# Designing a minibinder for a DUF3846 protein

The target is a DUF3846 domain-containing protein from Mycobacteroides abscessus.

Target sequence: MSVGISIPSDDKESLVVKNFHSLGDYQCAVGGYIEAIGLGHHGLGFFANEEAKLIGLRFNWRATTLWWLHQFPDRSNDVICGDVVLVGPADDRGATQSVPRSFRLLLLNSSTYAVEVSETEATGWQRARHEFADYFDACSWGLDFAWRQPTIKQIRVVAVT

Starting binder: MKRSKESAKILKAVKYEAIAIVAKDGSGKSPKEVAVERGIIESDEFTEEEVEEIVEAAKKARQ

This is the structural model for those sequences.
């Protein structure tokens, strides 16, 4: 059993925390056979419908934006479609783990977000003055800002309170 | 919930990037057709010409 977060492609629907007990639970959540998409940092990933684009599932802007945030400074050449499940890293045996508690709290239990950037690959984070009520709005703004600034090497979204 | 005016403005950058990405689809469909089919935009949100301008602007920004 692992704790995952469903991110519906319909942005009128809220994120849903769920317990996943089997592959079938993941398949039900995405509406088909799964494909794994690594986010990069921290070992987070998505399970998505492997046929999403073929069967015309809709663009998932929240999943896509989160994925792009974790790919930064690399630019993606792809989008994510359909409902997805955010999952934690695989363990040494390949078993999917829960989304880390700190990230669950960031997404679900925070009310205010800020964007931080660094011009180095080390520490030295600088916080932008803009604050956001929605995590994904912060991600979107942060990407737009960082894409325009060639000196930025890292970006993150943090809770203010 | 309906997005606020400010949230809709913020989402615009992500939409523009997504439009530019799917425009490279190679299916023979116009960039607007692909963007609408993918649910990135609504059919009445942008004209064919406006979508082509978004794609060209994104190409220049990546140079």
């Amino acid at each position: 059993m692992s704790v995952g977060i469903s991110i519906p492609s319909d942005d009128k629907e809220s994120l849903v925390v769920k317990n996943f007990h089997s592959l079938g639970d993941y398949q039900c959540a995405v509406g088909g056979y799964i494909e794994a998409i690594g986010l990069g940092h921290h070992g987070l990933g998505f399970f998505a419908n492997e046929e999403a684009k073929l069967i015309g599932l809709r663009f998932n802007w929240r999943a896509t934006t989160l994925w792009w945030l974790h790919q930064f400074p690399d630019r993606s050449n792809d989008v994510i479609c359909g409902d997805v499940v955010l999952v934690g890293p695989a363990d040494d045996r390949g078993a999917t783990q829960s989304v880390p508690r700190s990230f669950r709290l960031l997404l679900l239990n925070s009310s205010t977000y800020a964007v931080e950037v660094s011009e180095t690959e080390a520490t030295g984070w600088q916080r932008a003055r803009h604050e956001f009520a929605d995590y994904f709005d912060a991600c979107s703004w942060g990407l737009d800002f960082a894409w325009r600034q060639p000196t930025i090497k890292q970006i993150r979204v943090v809770a203010v309170t | 919930m309906k997005r606020s005016k400010e949230s809709a403005k913020i989402l615009k950058a992500v939409k523009y990037e997504a439009i530019a990405i799917v425009a490279k689809d190679g299916s023979g469909k116009s960039p607007k057709e692909v963007a609408v089919e993918r649910g990135i935009i609504e059919s009445d949100e942008f004209t064919e010409e406006e979508v082509e301008e978004i794609v060209e602007a994104a190409k220049k920004a990546r140079q």

All structures and binding outcomes here are a model's predictions, and none comes from an experiment.

## Round 1: I to Y at position 40, R to T at position 62

Predicted affinity falls sharply relative to the parent, the best design so far, which is kept unless a round improves on it. The binder's loop residue I40 rests on target F59, and R62 in helix 3 lies against target R75. The variant cannot be placed reliably, so contacts offer no explanation.

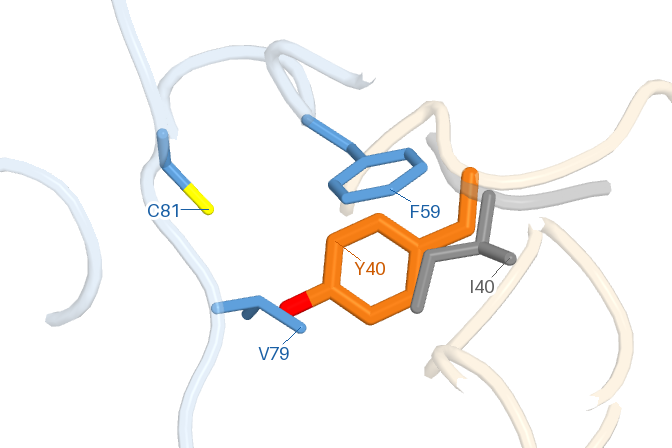
I to Y at position 40 near target F59, V79 and C81, with the old side chain gray, the new one orange and target residues blue. In every panel, a dashed line is a polar contact in that particular model; the text counts only contacts that most of the models share.

## Round 2: A to R at position 13, G to A at position 39

The result is a predicted loss. In helix 1, R13 turns alanine's packing on target D144 into a salt bridge, but approaches the like-charged target R148. Loop residue A39 settles against target F59. The binder shifts, separating its I10 from target F132 and D137 and its R38 from target K53, which may outweigh the additions.

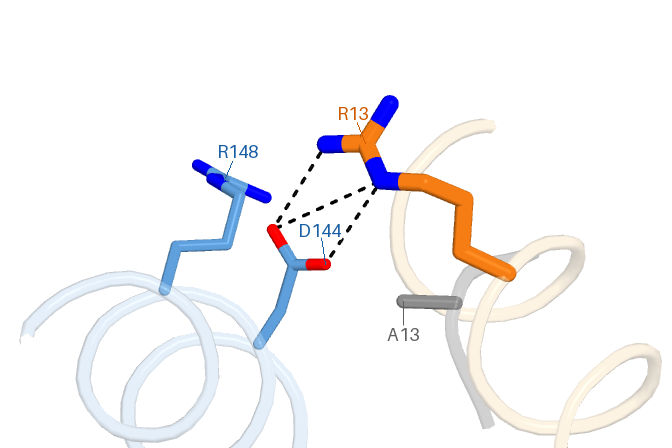
A to R at position 13, with target D144 and R148.

## Round 3: K to S at position 24, I to V at position 40

This variant is less likely to bind, by the model. Serine gives up lysine's faint touch on target N77, while V40 still meets target F59. Binder V14 gains target W68, but I10, I21 and R38 lose target S140, D78 and K53 respectively, suggesting a looser fit.

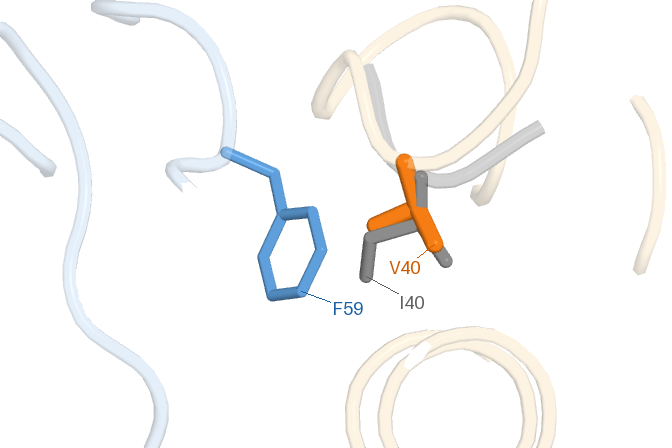
I to V at position 40, with target F59.

## Round 4: S to F at position 7, E to R at position 17

Predicted affinity falls. In helix 1, F7 lies against target D137 but cannot make serine's hydrogen bond to it. R17 retains target W68 and W147 and hydrogen-bonds to the backbone of target S76, but faces target R75 with a like charge where glutamate made a salt bridge. Either replacement could be responsible.

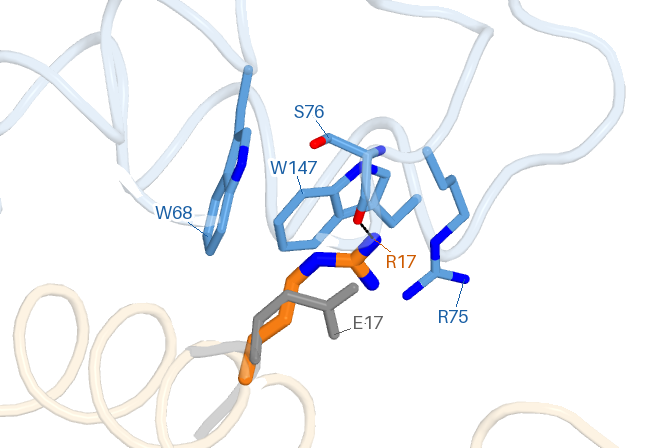
E to R at position 17, with target W68, R75, S76 and W147.

## Round 5: E to F at position 17, R to K at position 38

The pair brings a large predicted loss. F17 contacts target W68, D144 and W147 but forfeits the bridge to R75. In helix 2, K38 keeps the backbone hydrogen bond to target F59 and loses arginine's packing on target K53. These changes do not clearly account for so steep a drop.

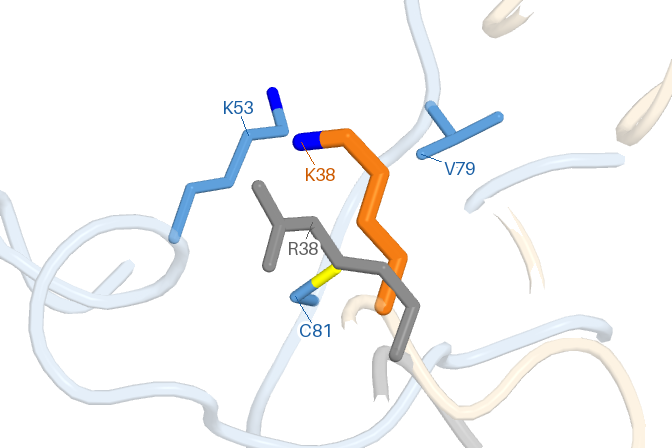
R to K at position 38, with target K53, V79 and C81.

## Round 6: L to V at position 11, R to E at position 38

The model rates binding less likely. The shorter V11 no longer reaches target W61 and only grazes target D137. E38 keeps the backbone bond but leaves target K53, despite their opposite charges. Lost packing at either position may be the cost.

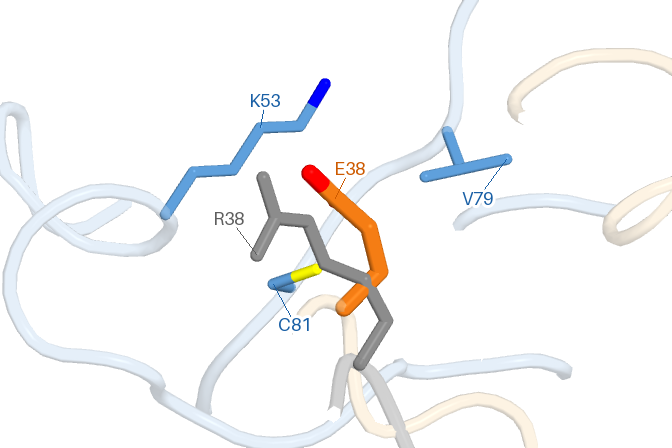
R to E at position 38, with target K53, V79 and C81.

## Round 7: V to L at position 22, R to F at position 38

Predicted affinity rises, and this design becomes the parent. L22 in helix 1 keeps target V79 and extends to target K53. F38 retains K53 and the backbone bond, and adds target C81. Both nonpolar side chains plausibly suit this patch, including lysine's hydrocarbon stem, though their contributions cannot be separated. The predicted gain comes despite binder E17 losing its salt bridge and I10 losing some packing.

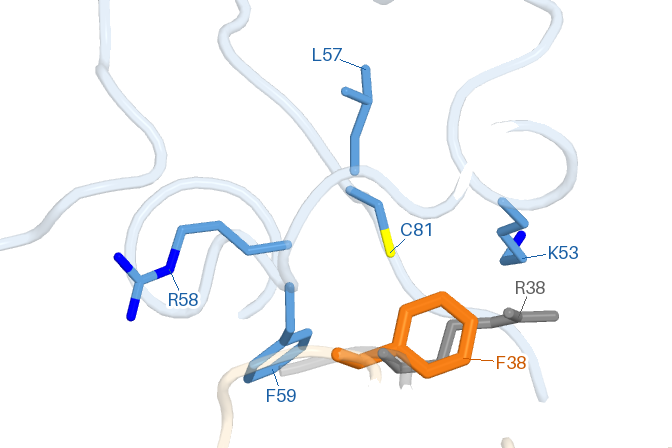
R to F at position 38, with target K53, L57, R58, F59 and C81.

## Round 8: A to L at position 13, L to Q at position 22

A predicted loss follows. L13 contacts target D144, as alanine does. The polar Q22 holds target V79 but releases K53, and binder V14 leaves target W68. Weaker packing at 22 is a possible cause, and the return of binder E17's salt bridge does not rescue the design.

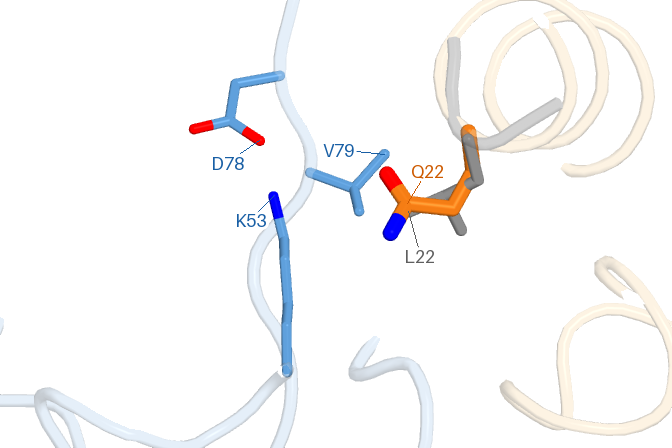
L to Q at position 22, with target K53, D78 and V79.

## Round 9: F to L at position 38, R to W at position 62

Binding becomes less likely in the model. L38 keeps phenylalanine's partners, while W62 abandons target R75 and finds no lasting substitute. Nearby, binder I21 loses target V79 and L22 loses target K53. The ring at 38 may support this patch better, but the change at 62 could also matter.

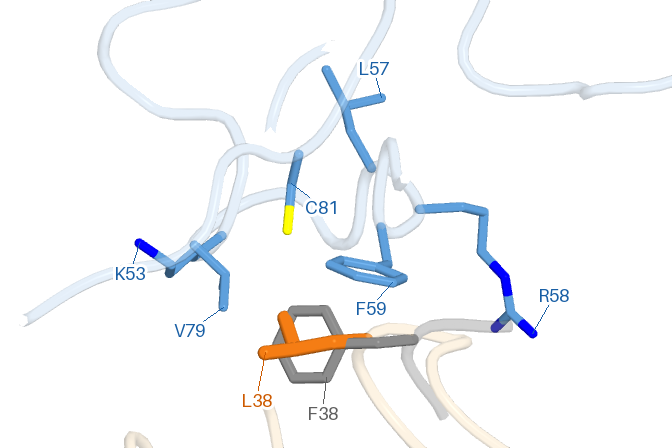
F to L at position 38, with target K53, L57, R58, F59, V79 and C81.

## Round 10: L to Y at position 22, R to K at position 62

Predicted affinity drops steeply. Y22 still meets target K53 and V79, but binder F38 loses its packing on K53 and C81, perhaps crowded out by the tyrosine. K62 also loses arginine's contact with target R75.

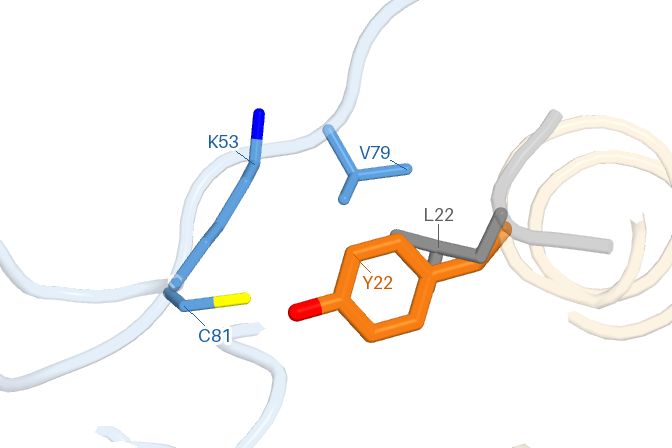
L to Y at position 22, with target K53, V79 and C81.

## Round 11: E to R at position 17, I to M at position 54

This pair yields a predicted gain and is carried forward. R17 keeps target W68, lets go of W147 and bonds to the S76 backbone, still close to the positive R75. Position 54 in helix 3 stays off the target with either residue.

Unlike in round 4, this parent has no salt bridge at 17 to lose, and binder S7 is retained. Either difference may explain the contrast, as may an indirect effect of M54.

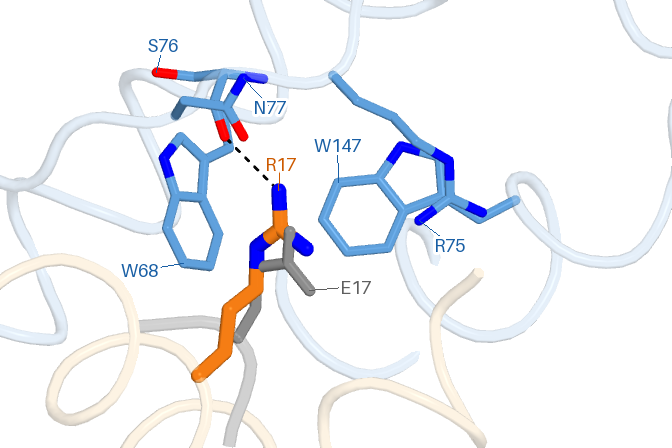
E to R at position 17, with target W68, R75, S76, N77 and W147.

## Round 12: V to I at position 14, D to Q at position 25

The model finds this design more likely to bind, making it the new parent. In helix 1, the larger I14 keeps target T65 and exchanges F59 for W68 and S140. Where aspartate only brushes target K53, the longer Q25 hydrogen-bonds to K53 and D78. Fuller packing and a neutral amide that suits both charges may each contribute.

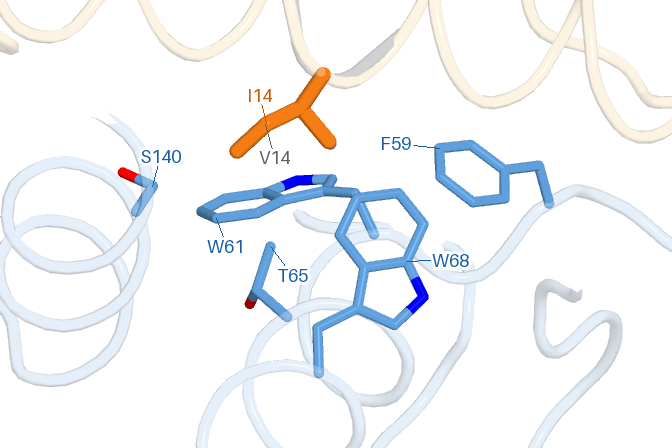
V to I at position 14, with target F59, W61, T65, W68 and S140.

## Round 13: M to N at position 1, G to D at position 39

Predicted affinity is essentially unchanged, so the parent stays. Position 1 has no lasting target contact either way. D39 leans on target R58, which glycine only skims, but forms no salt bridge, and binder I14 loses target S140.

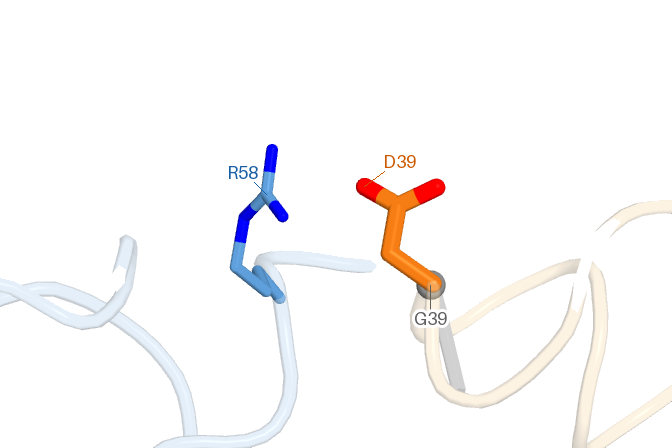
G to D at position 39, with target R58.

## Round 14: I to Q at position 10, A to M at position 18

The predicted loss is large. In the parent's helix 1, I10 sits against target S140, W141 and D144, and A18 against target F59. The variant has no dependable placement. Polarity at 10 or bulk at 18 might spoil the fit, but there are no trustworthy contacts to check.

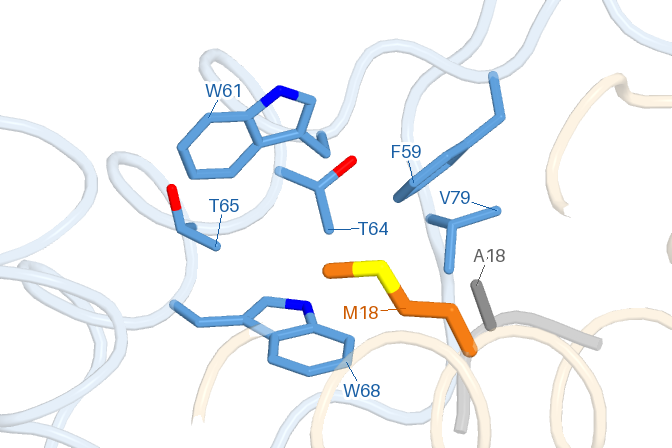
A to M at position 18, with target F59, W61, T64, T65, W68 and V79.

## Round 15: A to K at position 13, S to K at position 27

The design is about as likely to bind, by the model, and is not adopted. Unlike this parent's alanine, K13 reaches target D144, forming a salt bridge. As with arginine in round 2, nearby target R148 may cancel the benefit. Loop position 27 remains off the target.

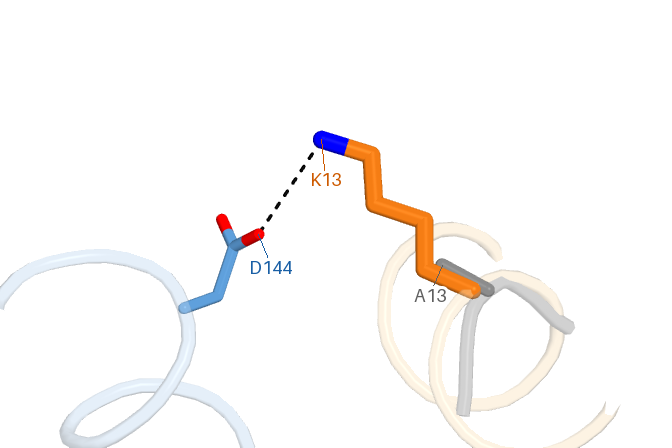
A to K at position 13, with target D144.

## Round 16: L to K at position 11, S to E at position 43

Predicted affinity declines. Binder K11 retains target W61 and adds a salt bridge to target D11, while loop position 43 stays uninvolved. However, binder R3 loses its bridge to target D137, and I14 trades target T65 for W61 and W147. This rearrangement may cost more than the new bridge supplies.

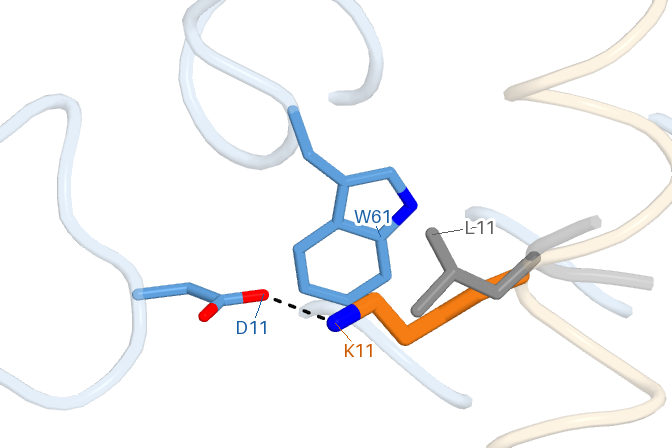
L to K at position 11, with target D11 and W61.

## What this target wants from a binder

The best design comes from round 12 and shows a large predicted gain over the start, with a confidently modelled interface. It carries I14, R17, L22, Q25, F38 and M54.

Final binder: MKRSKESAKILKAIKYRAIAILAKQGSGKSPKEVAVEFGIIESDEFTEEEVEEMVEAAKKARQ

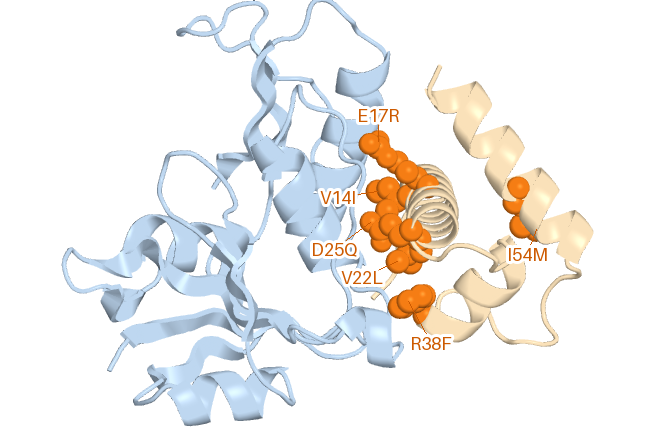
The final complex, with the target pale blue, the binder pale orange and side chains that differ from the start as orange spheres.

Because replacements come in pairs, each preference is an inference. The predictions favor a nonpolar face on binder helix 1: I10 against target W141, L11 against W61, I14 against T65 and W68, a small A18 against F59, I21 against V79, and L22 against V79 and K53. Binder F38 adds an aromatic ring against target K53, G56 and C81 and a backbone bond to F59, which binder I40 also covers.

Around this core, they favor polar side chains with matching partners: binder R3 with target D137, E6 with W141, R17 with the S76 backbone, and Q25 with K53 and D78.

The predictions argue for caution with polar residues at binder positions 10 and 22, bulk at 18, a ring at 22, and substitutes for L11, I40 or R62. An added salt bridge at 11 or 13 never comes with a predicted gain, so it should not be pursued at the expense of existing packing.